Designing a nanobody against a hemerythrin family protein

The target is a hemerythrin family protein from Nitrospirota: MPLISWNDTLSVHIWEFDEHHKKIINLLNGLYDAISAKKGSTIVEPVIVELIDYTRYHFAAEEKLMNKYSFPGVSGHEHEHKELIAKVVDFQEQFRAGKAKIDFSLLNFLKTWLTKHIMGTDKKYSSFLKEKGIR

The starting nanobody, numbered sequentially along its chain: EVQLVESGGGLVQAGGSLRLSCAASGRTDSLRYMGWFRQAPGKERTFVARISLIYGITYYADSVKGRFTISRDNAKNTVYLQMNSLKPEDTAIYYCAAKEGYGGGEKYDYWGQGTQVTVSS

Predicted complex (target, then binder):
């Protein structure tokens, strides 16, 4: 059973961003599978690195579009993005220093953050951009 | 040592399509990303697209999203760039690049010699 199953309640009604979210979910589910199968760090760490890289790519795409159309909530949205990135960078540093593990605690944090961010914060730009004809 | 060989460049009219190929040879088992960059006359080299060789995750520059598709054939260590709806501003030398390490950034370890793409109006 995957950690997160895609369903239409997760859609932000923007094709590109829904596709990005699906890829992030698939990477997170892949990380869950690797940890559940007790794979070593040579398999698990590359998955988290890819997840971080793609998340940055996705955040940049969202921020660019929100700024392009002057979405009023952009500063709050960017703040949430910066907070997550800071936390995952700090985790990565601690992991490489031997002070943290890639485990289910990290997975639960990422799952919770991602689902709350998509369902709450991302949906705020949905109706605004839809009103401007952006899909 | 890794060697990258591009092919498929040429002259095409605006609105047309081309498919670039990049074959990797040598010690390819350590490669993690392959991708395409381009350099227009008098301009800096810029990112076009990349693909994770393990996960198949693709990344695109904004200027090519929806028009270009990067794909791979891991059995032959080859990546492709399908370029549709070509515009004159896509005219450039297209370089294949490959990276051994994980992580973002533009620090690619290996580069091809490039293939010219010219889009006429």
């Amino acid at each position: 059973m995957p950690l997160i199953s895609w369903n239409d309640t997760l859609s932000v009604h923007i094709w590109e961003f829904d596709e990005h979210h699906k890829k992030i979910i698939n990477l997170l589910n892949g990380l869950y599978d690797a940890i559940s199968a007790k794979k070593g760090s040579t398999i698990v760490e590359p998955v988290i690195v890819e997840l971080i890289d793609y998340t940055r790519y996705h955040f940049a795409a969202e921020e660019k579009l929100m700024n392009k159309y002057s979405f009023p909530g952009v500063s709050g949205h960017e703040h949430e993005h910066k907070e997550l990135i800071a936390k995952v960078v700090d985790f990565q540093e601690q992991f490489r220093a031997g002070k943290a593990k890639i485990d289910f605690s990290l997975l639960n944090f990422l799952k919770t953050w991602l689902t709350k961010h998509i369902m709450g914060t991302d949906k705020k730009y949905s109706s605004f951009l839809k009103e401007k004809g952006i899909r | 040592e890794v060697q990258l060989v591009e092919s498929g460049g040429g002259l095409v009219q605006a609105g047309g399509s081309l498919r670039l190929s990049c074959a990797a040879s040598g010690r390819t088992d350590s490669l993690r990303y392959m991708g395409w960059f381009r350099q227009a006359p008098g301009k800096e080299r810029t990112f076009v697209a990349r693909i994770s060789l393990i996960y198949g995750i693709t990344y695109y520059a904004d200027s090519v999203k929806g028009r270009f598709t990067i794909s791979r054939d891991n059995a032959k260590n080859t990546v492709y760039l399908q370029m549709n709806s070509l515009k004159p501003e896509d005219t450039a030398i297209y370089y294949c690049a490959a990276k051994e390490g994980y992580g973002g950034g533009e620090k690619y370890d290996y580069w091809g010699q490039g293939t010219q793409v010219t889009v006429s109006s």

All structures and outcomes here are a model's predictions, untested by experiment.

What happens when the binder's tyrosine 33 goes to phenylalanine and tyrosine 59 to leucine? In the starting design, our first reference, both hydrogen-bond to the target's Glu50. Tyr33 also bonds to the target's Asp53, while Tyr59 rests against its Asp53, Tyr54 and Tyr57. The variant is predicted to bind much more weakly, with no reliable placement. Losing the hydroxyls is a plausible cause, though neither swap can be blamed individually.

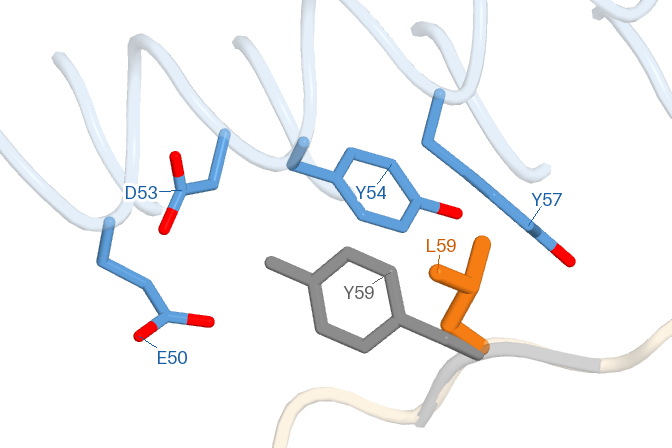
Tyrosine 59 to leucine, overlaid on the earlier pose near Glu50, Asp53, Tyr54 and Tyr57, with the old side chain gray, the new one orange and target residues blue. Dashes in these pictures mark polar contacts in a single prediction; the text goes by what most predictions agree on, which may be fewer bonds.

How about changing only tyrosine 33 to glutamate, at the binder position facing the target's Glu50 and Asp53? This ranks far lower, and the model cannot settle on a complex. A negative charge probably repels the acids to which tyrosine donates hydrogen bonds.

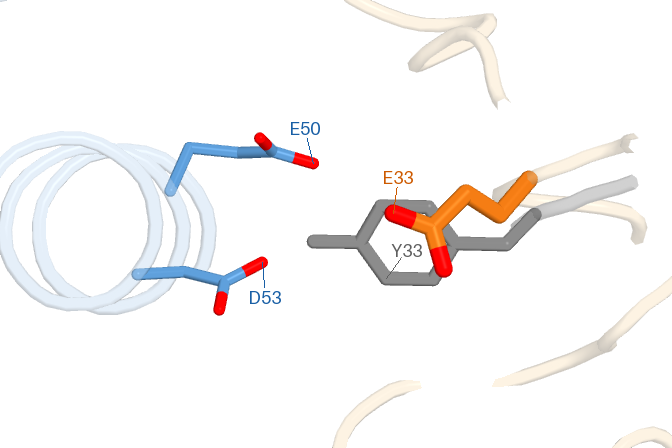
Tyrosine 33 to glutamate, with the target's Glu50 and Asp53.

What does isoleucine 57 to valine do? This residue in the binder's CDR2 loop nestles against the target's Leu27, Glu50 and Tyr54. The swap is expected to hurt badly and leaves the pose uncertain. Valine is just one carbon smaller, which suggests that this spot needs snug filling.

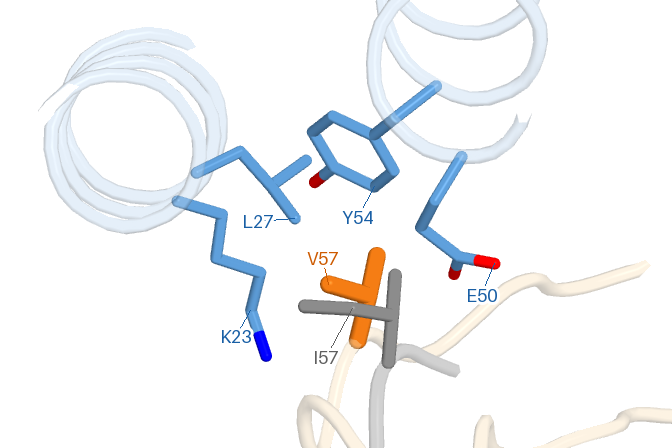
Isoleucine 57 to valine, with the target's Lys23, Leu27, Glu50 and Tyr54.

And isoleucine 57 to tryptophan, together with tyrosine 59 to leucine? Both original binder residues lie against the target's Tyr54, and Tyr59 bonds to its Glu50. By the model, this variant is far less likely to bind, and no dependable pose emerges. Tryptophan may be too bulky, but the leucine could also explain the result.

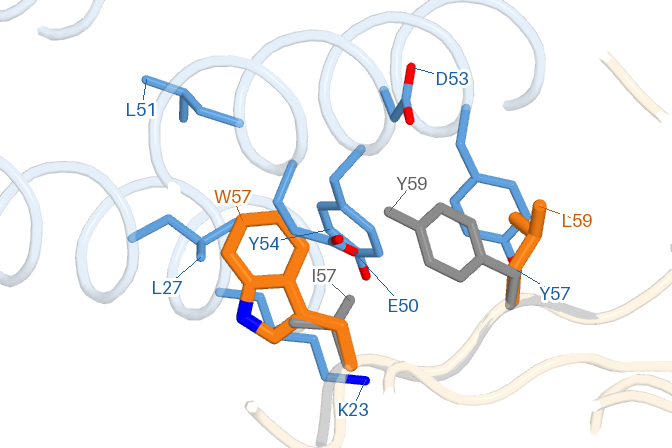
Isoleucine 57 to tryptophan and tyrosine 59 to leucine, overlaid on the earlier pose near the target's Leu27, Glu50, Tyr54 and Tyr57.

How does tyrosine 55 to arginine fare? The binder's ring covers the target's Pro46, Val47 and Glu50 and hydrogen-bonds to the Val47 backbone. The modelled interaction gets much weaker. Arginine keeps only the Glu50 contact, and the binder's Tyr33 and Tyr59 lose their bonds to that acid, although its Ser52 gains one. A flexible, charged chain seems a poor cover for proline and valine.

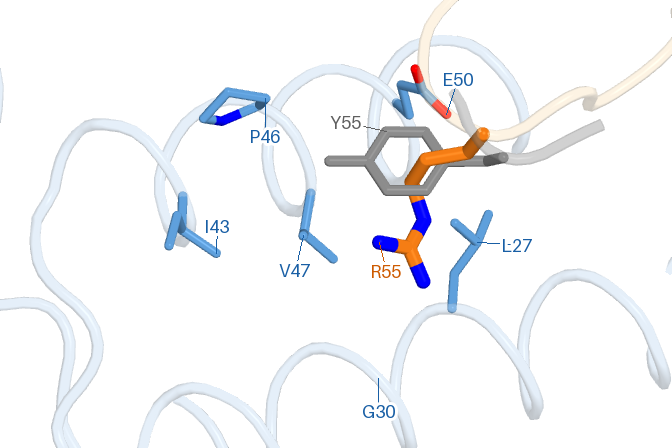
Tyrosine 55 to arginine, with target residues including Pro46, Val47 and Glu50.

What about glycine 104 to threonine, in CDR3? The binder's glycine makes a backbone hydrogen bond to the target's Asp53. The swap is predicted to strengthen binding, and this variant becomes the reference. Threonine makes no lasting target contact, but the binder's Ser52 now bonds to the target's Glu50, and the backbone of its Tyr102 to the target's Arg96. The benefit may be indirect, through a less flexible or reshaped loop.

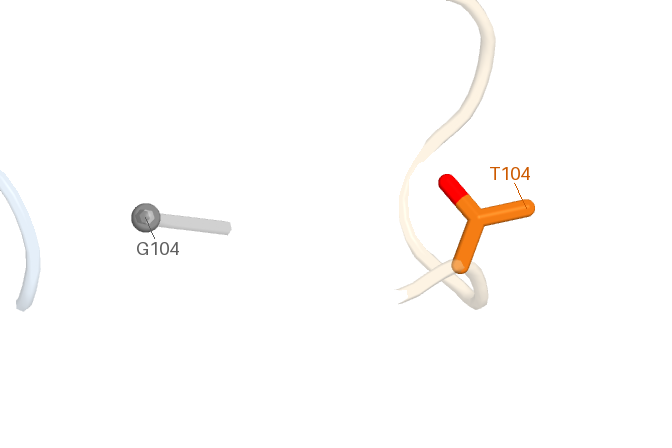
Glycine 104 to threonine, with the old binder overlaid on the new pose and no target residue near enough to draw.

What follows from threonine 58 to proline? This binder residue only grazes the target's Lys23, Tyr54 and Tyr57. The variant ranks lower. Proline still brushes Lys23 and Tyr54, but the bond from the binder's Tyr102 to the target's Arg96 disappears. Proline may strain the backbone between the binder's Ile57 and Tyr59.

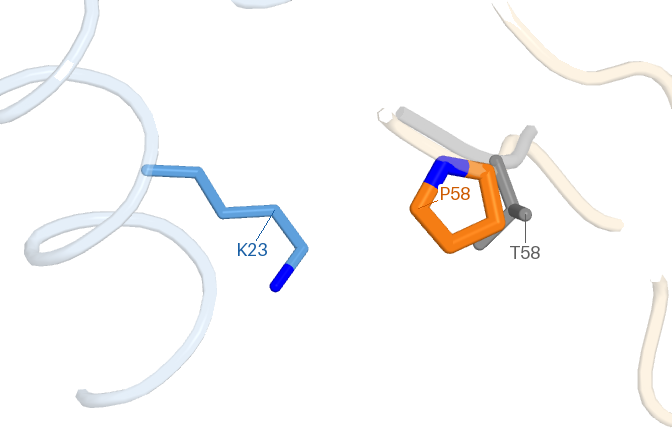
Threonine 58 to proline, with the target's Lys23.

What does tyrosine 59 to phenylalanine tell us? The binder's tyrosine bonds to the target's Glu50 and lays its ring against Asp53, Tyr54 and Tyr57. Predicted binding weakens sharply, with no trustworthy pose. Only the hydroxyl is removed, so its hydrogen bond looks central to this interface.

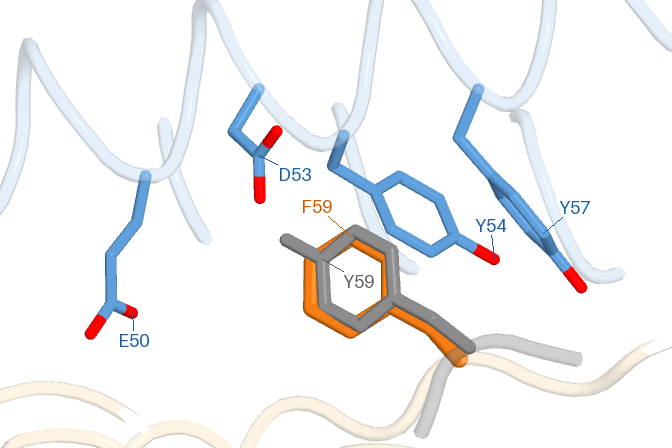
Tyrosine 59 to phenylalanine, with the target's Glu50, Asp53, Tyr54 and Tyr57.

How does the design respond to arginine 32 to isoleucine, in CDR1? In the current reference, this binder arginine forms a salt bridge with the target's Asp53. The model finds the variant less likely to bind. Isoleucine leans on the target's Pro46 instead, and the binder's Tyr33 and Tyr55 lose their bonds to the target's Glu50 and Val47, respectively. The added nonpolar contact apparently cannot replace the charge pair.

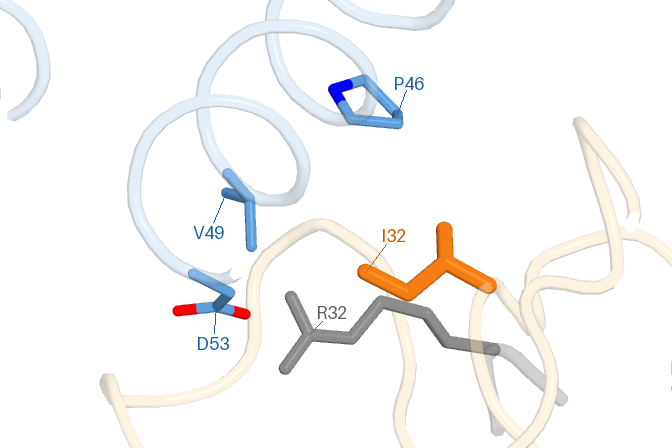
Arginine 32 to isoleucine, with the target's Pro46, Val49 and Asp53.

What if tyrosine 55 goes to phenylalanine? The binder's tyrosine sits against the target's Val47 and Glu50, bonding to the Val47 backbone. This swap is expected to help, and it is carried forward. The hydrogen bond is gone, but the ring contacts the target's Pro46, Val47 and Glu50. Nonpolar coverage seems to matter more here than a hydroxyl.

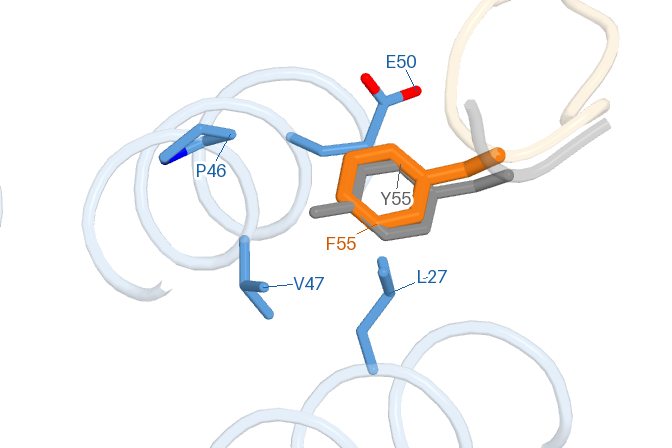
Tyrosine 55 to phenylalanine, with the target's Leu27, Pro46, Val47 and Glu50.

Does lysine 107 to asparagine change anything? This lysine in the binder's CDR3 has no persistent contact with the target. The variant ranks about level with the reference, which stays in place. Asparagine makes no regular contact either, probably explaining the tie.

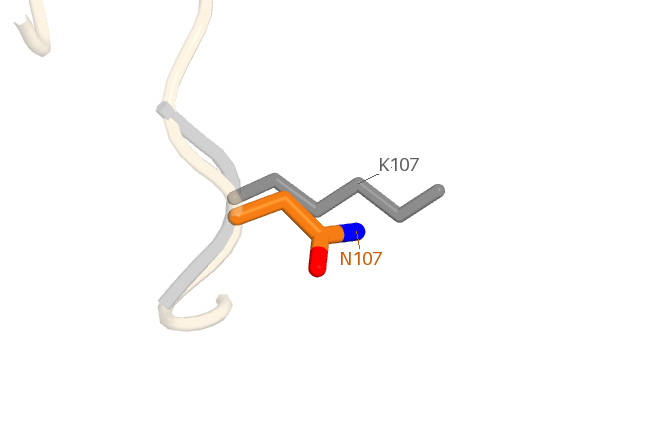
Lysine 107 to asparagine, with no target residue near enough to draw.

What comes of pairing isoleucine 54 to arginine with threonine 58 to glutamate? The binder's Ile54 skims the target's Pro46, and its Thr58 skims the target's Tyr54 and Tyr57. The modelled interaction gets stronger, making this the new reference. Arginine settles against Pro46, glutamate stays peripheral, and the binder's Tyr59 gains a hydrogen bond to the target's Tyr54 backbone. The closer fit may explain the gain, but neither swap is tried alone.

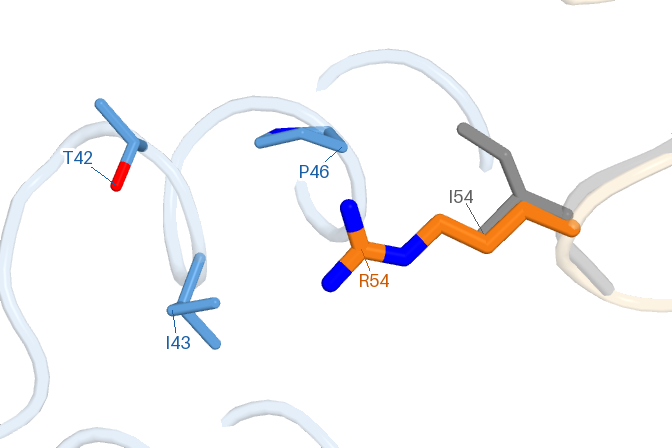
Isoleucine 54 to arginine, with the target's Thr42, Ile43 and Pro46.

What about phenylalanine 55 to valine plus threonine 104 to leucine? The binder's Phe55 now spans the target's Leu27, Pro46, Val47 and Glu50, while its Thr104 just reaches the target's Gln92. The pair ranks far lower. Valine misses Leu27, and leucine lands on the target's Asp53, Arg56 and Tyr57. The binder's Arg32 loses its salt bridge, and its Tyr33 lets go of the target's Glu50. Either swap could be disturbing that polar network.

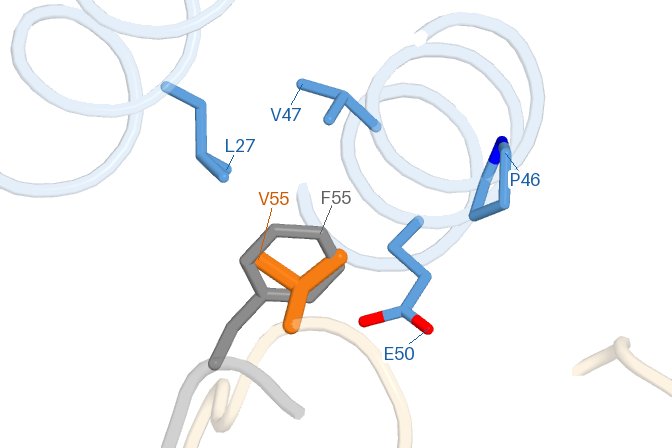
Phenylalanine 55 to valine, with the target's Leu27, Pro46, Val47 and Glu50.

How does lysine 107 to asparagine do on this newer reference? The binder's lysine still has no steady target partner. Predicted binding is essentially unchanged, and the swap is not kept. Asparagine again finds no partner, consistent with a position outside the interface.

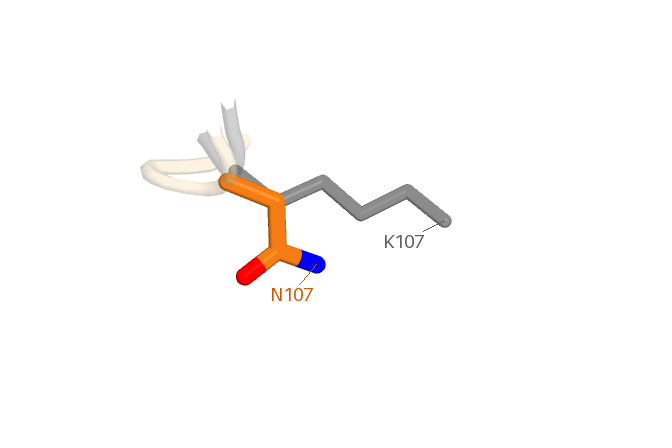
Lysine 107 to asparagine on the newer reference, with no target residue near enough to draw.

What does a different ring do, with phenylalanine 55 to histidine? The binder's phenylalanine lies across the target's Leu27, Pro46, Val47 and Glu50. The swap is predicted to weaken binding greatly. Histidine loses Leu27 and hydrogen-bonds to Glu50. Despite new bonds elsewhere, the binder's Tyr33 releases the target's Glu50 and its Arg32 releases the target's Asp53. This smaller, polar ring may cover the patch poorly and compete for Glu50.

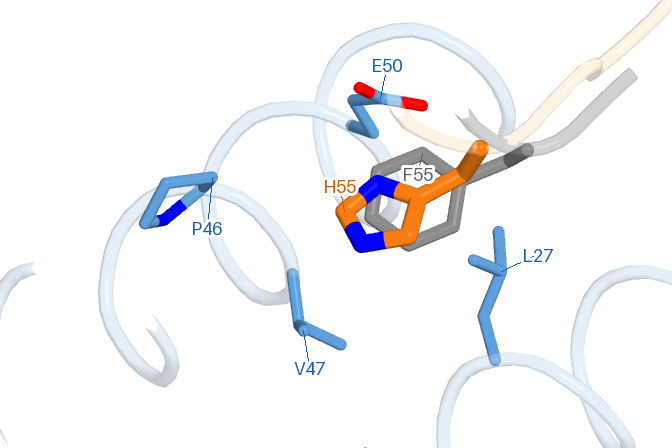
Phenylalanine 55 to histidine, with the target's Leu27, Pro46, Val47 and Glu50.

And arginine 50 to tyrosine? This binder arginine has only glancing contact with the target's Asp53. The variant is much less likely to bind, by the model, which finds no convincing placement. So light a contact does not explain the drop, though arginine may supply useful positive charge or support neighboring side chains.

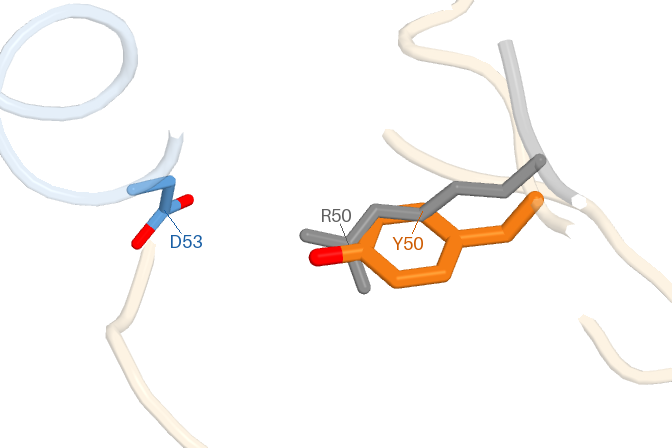
Arginine 50 to tyrosine, with the target's Asp53.

The best design carries glycine 104 to threonine, tyrosine 55 to phenylalanine, isoleucine 54 to arginine and threonine 58 to glutamate. It ranks far above the start and has a confidently predicted interface.

Its sequence is: EVQLVESGGGLVQAGGSLRLSCAASGRTDSLRYMGWFRQAPGKERTFVARISLRFGIEYYADSVKGRFTISRDNAKNTVYLQMNSLKPEDTAIYYCAAKEGYGTGEKYDYWGQGTQVTVSS

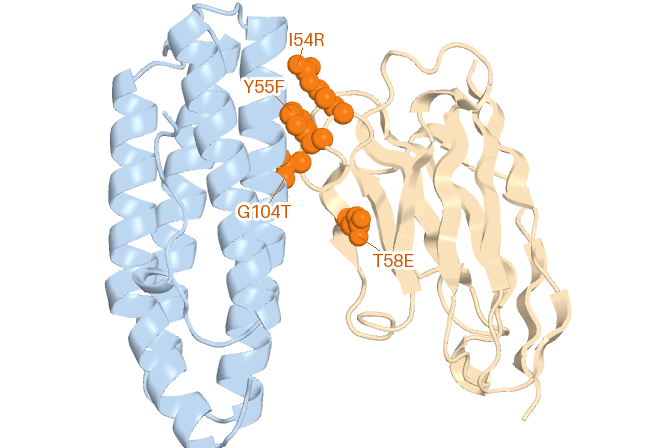
The final complex, with the target pale blue, the binder pale orange and the changed side chains as orange spheres.

The predictions favor a binder that meets the target's helical Glu50 and Asp53 with hydrogen-bond donors and positive charge, supplied here by Tyr33, Ser52, Tyr59 and Arg32. The target's neighboring Leu27, Pro46, Val47 and Tyr54 suit well-fitted nonpolar side chains, namely the binder's Phe55 and Ile57. The model also favors keeping the binder's Arg50 and Thr104, and the Arg54 and Glu58 pair. Salt bridges from the binder's Asp62 and Lys65 to the target's Lys64 and Glu16 complete the interface, though their value is untested.

On the binder, the predictions argue against an acid at 33, removing the hydroxyl at 59, shrinking 57, proline at 58, and arginine or histidine at 55. They favor covering the target's nonpolar patch while leaving the bonds to its central acids intact.